The target is phosphopantothenate--cysteine ligase 2 from rice (Oryza sativa subsp. japonica), an enzyme of coenzyme A biosynthesis. The site lies on two helical stretches, where charged side chains border a hydrophobic patch.

Target sequence: MAADPTTGGGEAESFFRAAPPLRDQDRVAGDLADFVARHSGSGGGGRLAGVVCVTSGGTTVPLEQRCVRYIDNFSSGQRGAASTEYFLKAGYAVIFIYRRGSKQPYCRFLPEDSFLDLFELGEESDIQVPESHAAVVKTAIRNYRKAIDEGLLLKLPFTTIFEYLQLLQMVGTAMNCLGRQGMFYLAAAVSDFYVPWESMAKHKIESASGPLNMQLNQVPKMLFILRKQWAPSAFCVSFKLETDPDILLQKAEAALRKYGMNVVVANELANYKDVVVMVTSNGRTTVRRPSKEDDVEEQLIDLLVEMHSEHIMQLNQDVHKLT

The binder is a 119-residue nanobody, which starts as: EVQLVESGGGVVQPGGSLRLSCAASGFTFSTYALYWYRQAAGIERELIASIYRGGSTNYVDSVKGRFTISRDNSENTMYLQMNSLRAEDTGLYYCATPYWLSGKFEDYWGQGTLVTVSS

Backbone model:
Amino acid sequence: MAADPTTGGGEAESFFRAAPPLRDQDRVAGDLADFVARHSGSGGGGRLAGVVCVTSGGTTVPLEQRCVRYIDNFSSGQRGAASTEYFLKAGYAVIFIYRRGSKQPYCRFLPEDSFLDLFELGEESDIQVPESHAAVVKTAIRNYRKAIDEGLLLKLPFTTIFEYLQLLQMVGTAMNCLGRQGMFYLAAAVSDFYVPWESMAKHKIESASGPLNMQLNQVPKMLFILRKQWAPSAFCVSFKLETDPDILLQKAEAALRKYGMNVVVANELANYKDVVVMVTSNGRTTVRRPSKEDDVEEQLIDLLVEMHSEHIMQLNQDVHKLT
Amino acid sequence: EVQLVESGGGVVQPGGSLRLSCAASGFTFSTYALYWYRQAAGIERELIASIYRGGSTNYVDSVKGRFTISRDNSENTMYLQMNSLRAEDTGLYYCATPYWLSGKFEDYWGQGTLVTVSS
Repeated sequence: MAADPTTGGGEAESFFRAAPPLRDQDRVAGDLADFVARHSGSGGGGRLAGVVCVTSGGTTVPLEQRCVRYIDNFSSGQRGAASTEYFLKAGYAVIFIYRRGSKQPYCRFLPEDSFLDLFELGEESDIQVPESHAAVVKTAIRNYRKAIDEGLLLKLPFTTIFEYLQLLQMVGTAMNCLGRQGMFYLAAAVSDFYVPWESMAKHKIESASGPLNMQLNQVPKMLFILRKQWAPSAFCVSFKLETDPDILLQKAEAALRKYGMNVVVANELANYKDVVVMVTSNGRTTVRRPSKEDDVEEQLIDLLVEMHSEHIMQLNQDVHKLT
Repeated sequence: EVQLVESGGGVVQPGGSLRLSCAASGFTFSTYALYWYRQAAGIERELIASIYRGGSTNYVDSVKGRFTISRDNSENTMYLQMNSLRAEDTGLYYCATPYWLSGKFEDYWGQGTLVTVSS
């Protein structure tokens, strides 16, 4: 069934048709098609692992078409930025869909609010990095430039739920040709509700009009659409974050079955930097960082890469390849 | 509408050179990657060269060092300079660009230009 009414396919089509145009759509589409084409194919002439789409940060829901006021589904982007670094280290090409202003790969340890402290004017007004920051900045530049220059990192920014879903549709559709070599690592904090663009006030809402009444529509169920339509063969990882540990794992297991995810990573808000639980059809795996100086994402990504490699091997068995 | 028109094909002796052109219209040329494909008789189209928005390039091993892809964004034209041509380079040469339309990527193709390398 092309537009399955029970999975929200019609709602997704209506959402995209009514959404405001994606800024720079042609450029984004071109960059994305190039990236996927560069990394597609069975040859693997120097390509080791796969291609992953990492989503990071949180979406906003605009309240007015020409106003800056919005509902924010906040996330710092720490999980996505750190994970991207480890995927790149593991030999993946990464498409990083991120909230503007969120944590960025290789920049997580740099002083954001004191950015100019990273620089001084040297002799003859040359820009230089003070010795106290030199090692950190050199490492960040080296790793970032390697990822960009080798064509292994594509960064696609969003702010609104509209931009996020449009980007994810575009990336999901583009990655379909990768089959089992594609992974989705959906760590972004995505809004559950939105104000339809056509019903949104064009200008600032006046406070003098009394109580503000707003009607929010449900955001289309993206995980269904991704799994059923855009990239059905890809390895899909989603996240479940709860404040109540008593229901966390039950909800993660329900999400695994409901959406057909390969892995659901369960997080408790109080300790999500220290421990996560990977929920699969084979059971649960707890991942803990050794100390607070370490990233929990290091071991998490190592395990996901291993599971993804097994997922890819099923394709190799089906193809009957020699040579 | 998106249009790609190749030109510059012809007959050339082994070791010779040709320069192919791909004139583009109907889209924002400077923001898209562009590709050259080659199709020999009885064989599937083969991607041979790519040029990306930022100007970086990629080539299949069989043409690396002999072919050079370039673009002129002011003229909406992509080029393929082919040097040291060999008999196995004979085929139809197509330019292509992926284009996002109605929720999917579609590859838009030119009509092709024939290159024949023969003594």

All effects described here are read from structures predicted by computer and scored at the interface, and none is measured. Numbering runs sequentially along each chain, without an antibody scheme. Each step makes swaps in the parent sequence, meaning the best binder so far. The starting nanobody has no reliable predicted placement on the target.

What happens with p.Ala33Gly in CDR1 and p.Phe105Tyr in CDR3? The result is far superior by the score and becomes the parent sequence. The binder's Gly33 makes a backbone hydrogen bond to target Asp34. Its Tyr105 hydrogen-bonds to the backbone of target Ala29 and rests against Ala29, Leu32, Ala33, Met170 and Ala174, a nonpolar patch suited to an aromatic ring. Either swap, or both, could be responsible.

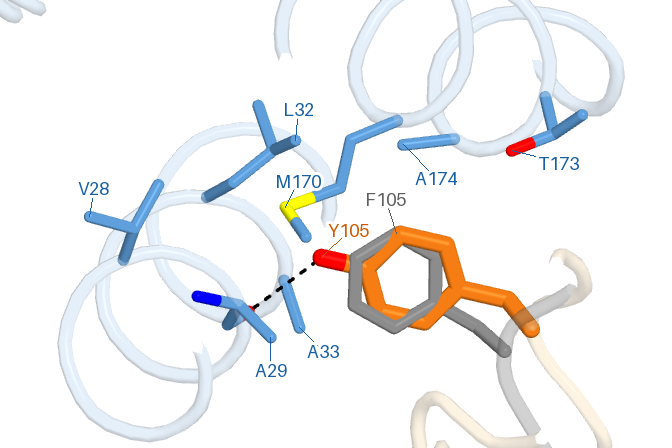
The p.Phe105Tyr swap, old side chain gray and new orange, with target residues including Ala29, Leu32 and Met170 in blue. Only one of the repeated predictions is pictured each time, with dashes for its possible hydrogen bonds; the text counts only contacts that most of the models share.

What if p.Gly33Ala is paired with p.Tyr99Phe in CDR3? This is far inferior by the score. The binder can no longer be placed with confidence, so the Gly33 bond to target Asp34 is no longer supported. Binder Tyr99 had no stable contact to lose.

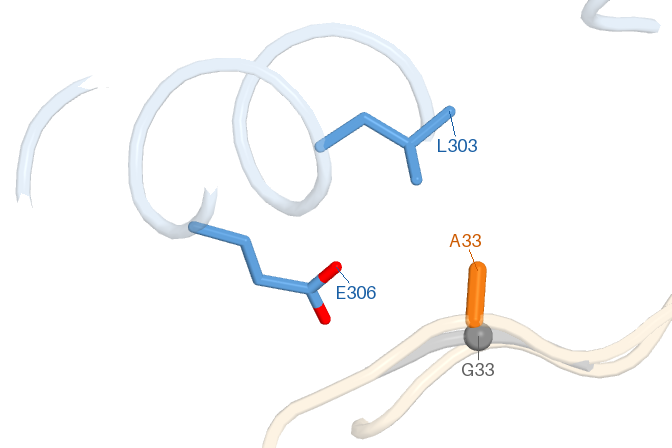
The p.Gly33Ala swap near target Leu303 and Glu306, with the old binder overlaid on the new pose.

How does p.Gly33Ala fare alongside p.Glu106Thr in CDR3? It too is far inferior by the score, with no dependable pose. Binder Glu106 had no lasting contact with the target, so suspicion falls on the shared alanine.

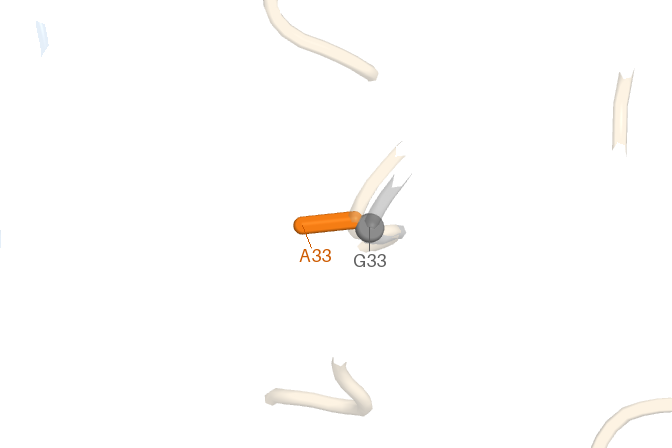
The p.Gly33Ala swap, old binder overlaid on the new pose, with no target residue near enough to draw.

And if p.Thr31Ile, p.Gly33Ala and p.Ser56Asp come together? By the score the design is far inferior, and its placement is uncertain. In the parent sequence, Thr31 only grazes target Asp26 and Gly30, and Ser56 in CDR2 only grazes target Arg38. An aspartate might pair with that arginine, but no such benefit shows.

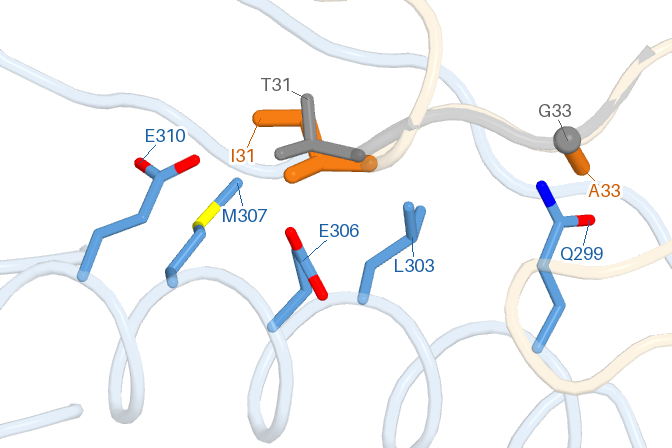
The p.Thr31Ile and p.Gly33Ala swaps near target Leu303, Glu306 and Met307, with the old binder overlaid on the new pose.

What about p.Gly33Ala, p.Ser56Tyr and p.Glu106Thr? This step is also far inferior by the score. Tyrosine offers more surface than serine for meeting target Arg38, yet no trustworthy pose emerges.

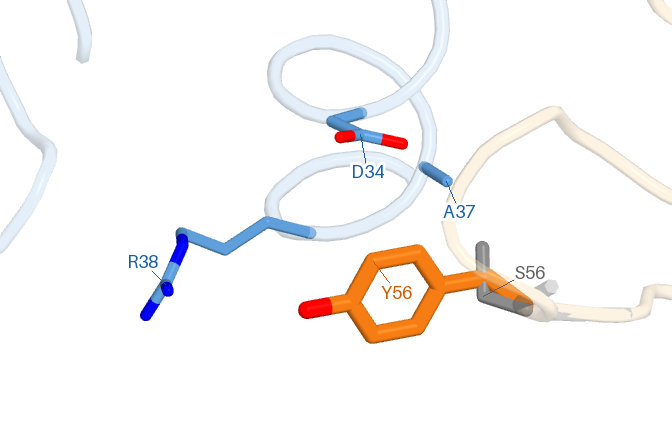
The p.Ser56Tyr swap beside target Asp34, Ala37 and Arg38, with the old binder overlaid on the new pose.

Where does p.Gly33Ala lead with p.Asp107Tyr in CDR3? It gives a design far inferior by the score, again without a settled placement. Binder Asp107 made no consistent contact. Alanine at binder position 33 is common to all these losses and is their likeliest cause, though it is never tested alone.

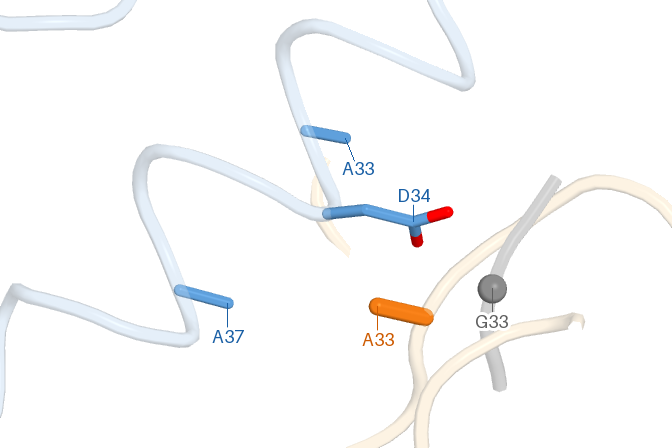
The p.Gly33Ala swap with target Ala33, Asp34 and Ala37.

What do p.Gly33Val and, in CDR2, p.Asn58Lys do? Together they are far superior by the score, and both are carried forward. Val33 trades glycine's hydrogen bond for packing against target Asp34 and Ala37. Lys58 reaches the backbone of target Arg38 with a hydrogen bond that asparagine lacked.

Elsewhere, binder Thr28 gains hydrogen bonds to target Asp26, and binder Thr31 settles on target Gly30. Binder Tyr35 lets go of target Asp34 and Ala37, and binder Arg53 leaves target Gly30. Since glycine and valine both serve at position 33, size alone cannot explain the alanine results.

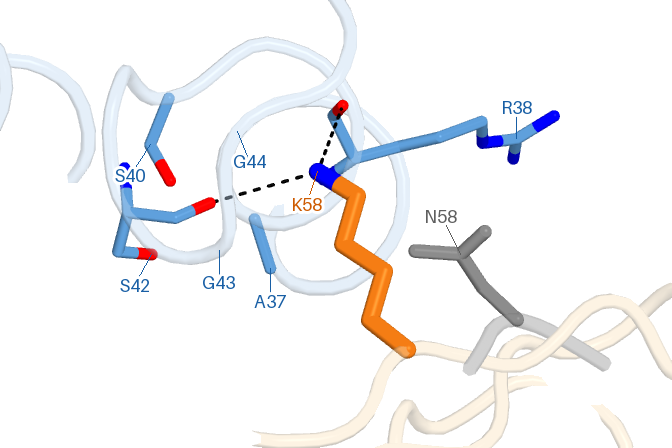
The p.Asn58Lys swap with target residues including Ala37, Arg38 and Ser42.

What follows from p.Phe27Asn, p.Tyr32Asn, p.Val33Arg, p.Arg53Lys and p.Tyr105Leu at once? The combination proves far inferior by the score and has no reliable pose. In the parent sequence, Phe27 only brushes the target, but Tyr32 hydrogen-bonds to target Asp26, Arg53 forms a salt bridge with target Asp31, and Val33 and Tyr105 supply packing. With so much disturbed, no single swap can be blamed.

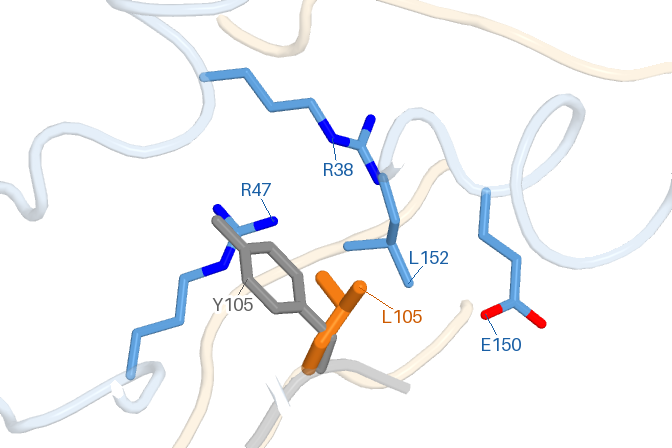
The p.Tyr105Leu swap near target Arg38, Arg47, Glu150 and Leu152, with the old binder overlaid on the new pose.

How about p.Val33Ala, p.Ser56Glu and p.Lys58Asn? The outcome is far inferior by the score, and the placement becomes doubtful. Binder Ser56 had no regular contact, but the other swaps remove the valine lying on target Asp34 and Ala37 and the lysine bonded to target Arg38.

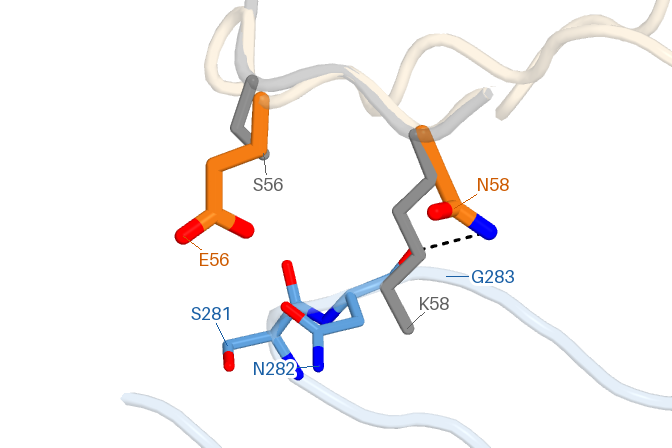
The p.Lys58Asn and p.Ser56Glu swaps near target Ser281, Asn282 and Gly283, with the old binder overlaid on the new pose.

What if p.Val33Ala and p.Lys58Asn come with p.Tyr52Trp in CDR2? That is likewise far inferior by the score, with no convincing pose. Binder Tyr52 lay against target Asp34, Ala37 and Arg38. Tryptophan may fit poorly there, but the accompanying alanine prevents a verdict.

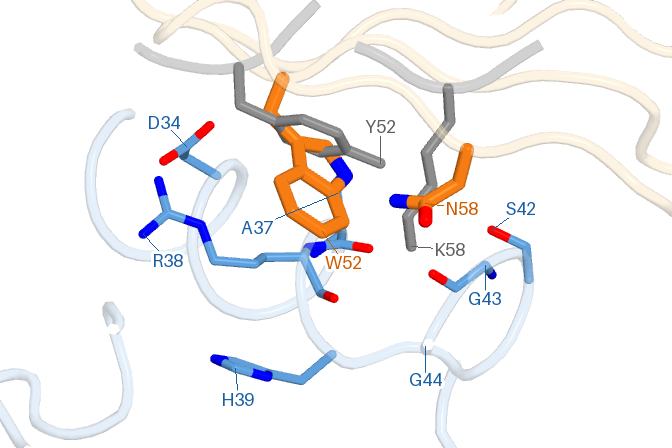
The p.Tyr52Trp and p.Lys58Asn swaps with target residues including Asp34, Ala37 and Arg38.

What comes of p.Tyr32Asn, p.Val33His, p.Tyr52Pro and p.Arg53Asp? By the score this set is far inferior, and the binder finds no definite position. Two aromatic rings and the valine leave the interface. Aspartate also replaces the arginine facing target Asp31 and Asp34, plausibly turning attraction into repulsion.

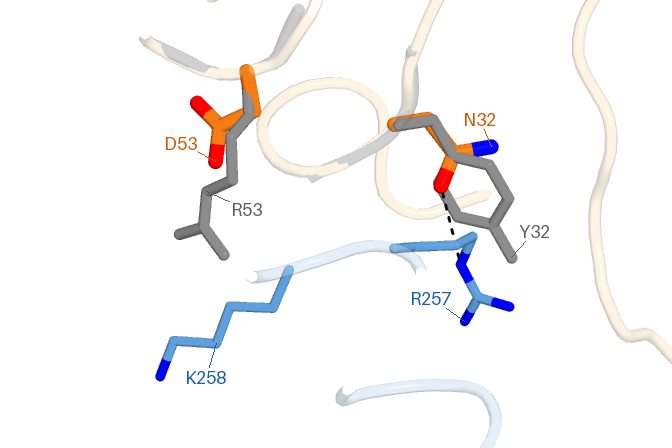
The p.Tyr32Asn and p.Arg53Asp swaps near target Arg257 and Lys258, with the old binder overlaid on the new pose.

How do p.Ser30Asp, p.Thr31Arg, p.Gly54Glu, p.Lys58Asn and p.Leu101Thr fare? They are superior by the score, and all five enter the parent sequence. Where Thr31 simply lay against target Gly30 and Asp31, Arg31 forms a salt bridge with Asp31 and leans on target Gly30 and Arg27, despite the latter's like charge. Binder positions 30, 54 and 101 have no stable contact before or after, and position 58 gives up its hydrogen bond. The new salt bridge is a plausible explanation, though it is not isolated.

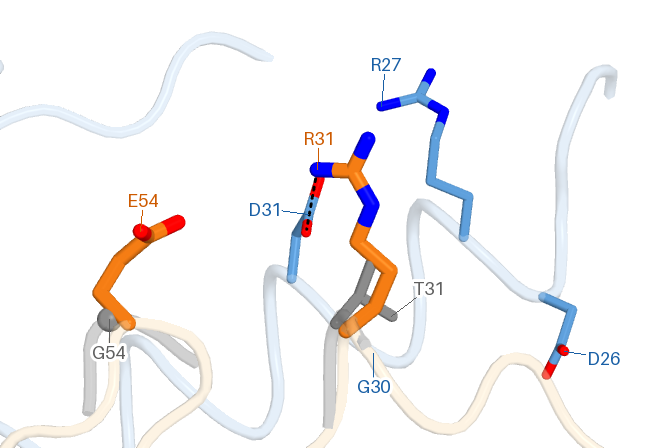
The p.Thr31Arg and p.Gly54Glu swaps with target Asp26, Arg27, Gly30 and Asp31.

What is the effect of p.Asn58Lys with p.Gly103Tyr in CDR3? The pair is inferior by the score. Lys58 now hydrogen-bonds to the backbone of target Gly41, Ser42 and Gly43. Tyr103 meets target Thr6 and Glu13, whereas glycine skimmed target Gln169 and Thr173. Meanwhile binder Tyr105 loses its packing against target Met170, which may outweigh the additions at the rim.

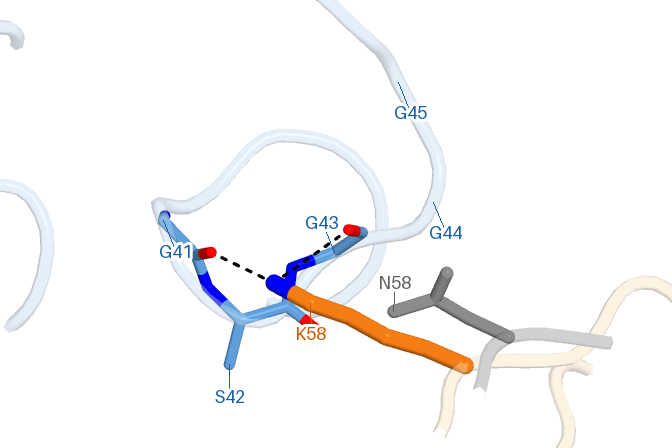
The p.Asn58Lys swap beside the target stretch from Gly41 to Gly45.

And p.Asn58Tyr with p.Lys104Asn? The design is about level by the score, so the parent sequence stays. Tyr58 gains a contact with target Gly43, while binder position 104 remains unengaged. An extra contact at this edge seems to count for little.

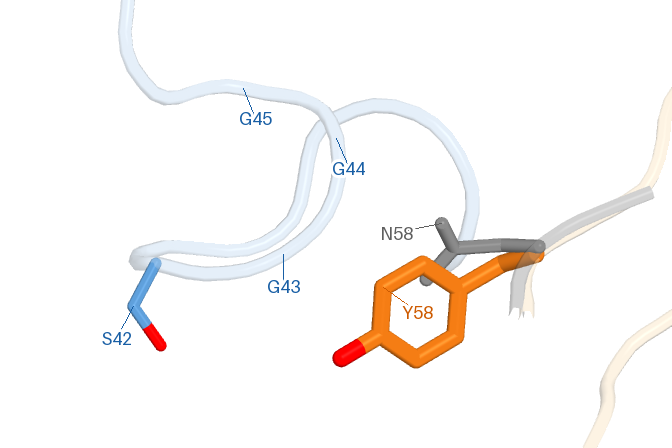
The p.Asn58Tyr swap beside target Ser42, Gly43, Gly44 and Gly45.

What does p.Pro98Leu in CDR3 do alone? It is far inferior by the score. Proline sat against target Ala33, which leucine hardly reaches. Although binder Tyr32 and Gly103 gain contacts, binder Thr28 loses its hydrogen bonds to target Asp26, and binder Arg31 comes off target Gly30. Proline's rigid ring may hold a loop shape that keeps CDR1 seated.

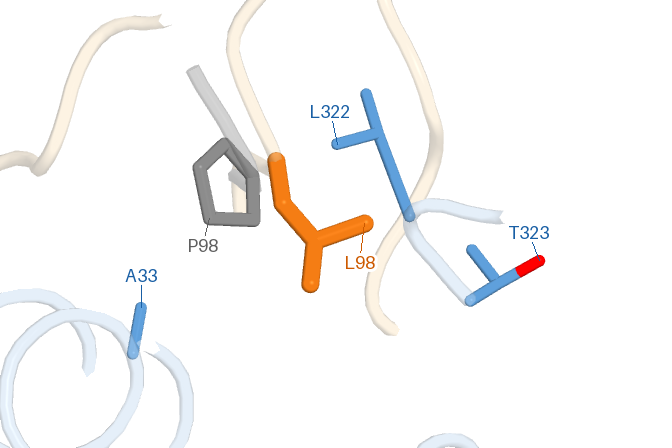
The p.Pro98Leu swap with target Ala33, Leu322 and Thr323.

What happens with p.Arg53Lys and p.Tyr105Trp? The result is superior by the score, and both swaps are kept. Lys53 preserves arginine's salt bridge to target Asp31 and its contacts with target Asp34. Trp105 gives up tyrosine's hydrogen bond to target Ala29 but covers the same patch plus target Thr173, hydrogen-bonding to that threonine and to the backbone of target Met170. Binder Trp100 loses contact with target Ala29. The broader ring probably drives the gain, but the swaps are not separated.

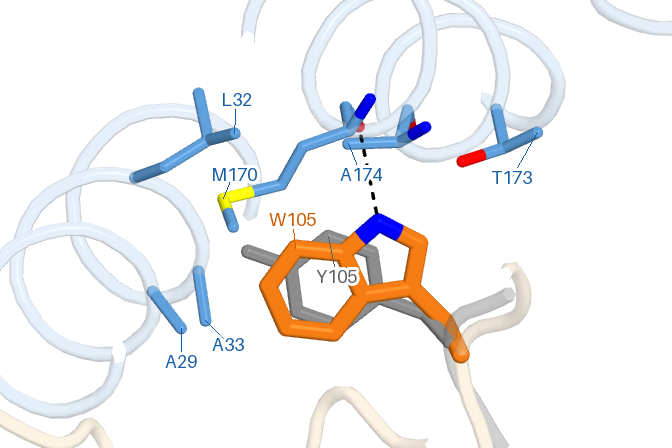
The p.Tyr105Trp swap among target Ala29, Leu32, Ala33, Met170, Thr173 and Ala174.

What about p.Trp105Ile on its own? By the score it is far inferior. Isoleucine retains packing only with target Ala33 and Ala174, and both hydrogen bonds vanish. New contacts from binder Thr28, Tyr32 and Asn58 do not compensate. Being hydrophobic is apparently not enough here, since a small branched side chain cannot span the patch as the ring does.

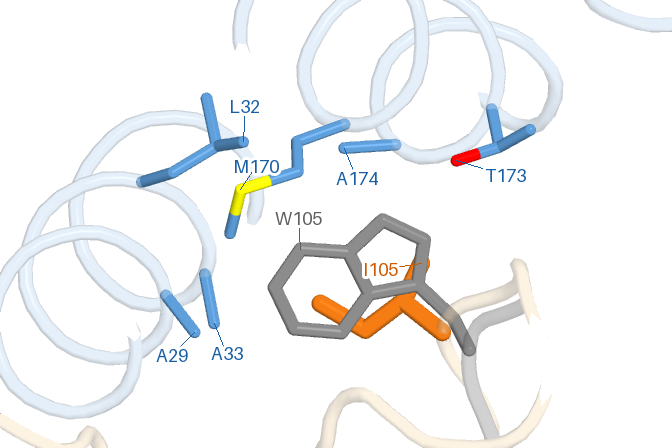
The p.Trp105Ile swap among target Ala29, Leu32, Ala33, Met170, Thr173 and Ala174.

The best design overall is therefore the one produced by p.Arg53Lys and p.Tyr105Trp. It is far superior to the start by the score, and its predicted interface is confident. Relative to the start it carries p.Ser30Asp, p.Thr31Arg, p.Ala33Val, p.Arg53Lys, p.Gly54Glu, p.Leu101Thr and p.Phe105Trp.

Final sequence: EVQLVESGGGVVQPGGSLRLSCAASGFTFDRYVLYWYRQAAGIERELIASIYKEGSTNYVDSVKGRFTISRDNSENTMYLQMNSLRAEDTGLYYCATPYWTSGKWEDYWGQGTLVTVSS

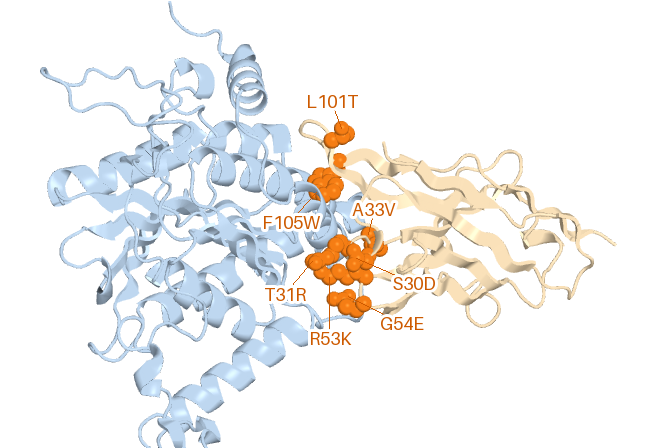
The whole final complex, target pale blue and binder pale orange, with side chains that differ from the start as orange spheres.

So what does this target want from a binder? In CDR3, the predictions favor a large aromatic able to hydrogen-bond at position 105, with tryptophan in the best design, spanning the patch around target Leu32 and Met170. They also favor proline at 98, while binder Trp100 adds packing against target Gln25, Gln169 and Met170.

Along the charged helix, they favor hydrogen bonds from binder Thr28 and Tyr32 to target Asp26, and positive side chains at binder positions 31 and 53 facing target Asp31. Binder Val33 and Tyr52 cover target Asp34 and Ala37. In the final model binder Glu54 also pairs with target Arg38, though close to the like charge of target Asp34.

The predictions argue most directly against leucine at binder position 98 and isoleucine at 105. From combined swaps, they also disfavor alanine at 33 and replacing several interface residues wholesale, and they show no consistent reward for extra rim contacts from position 58.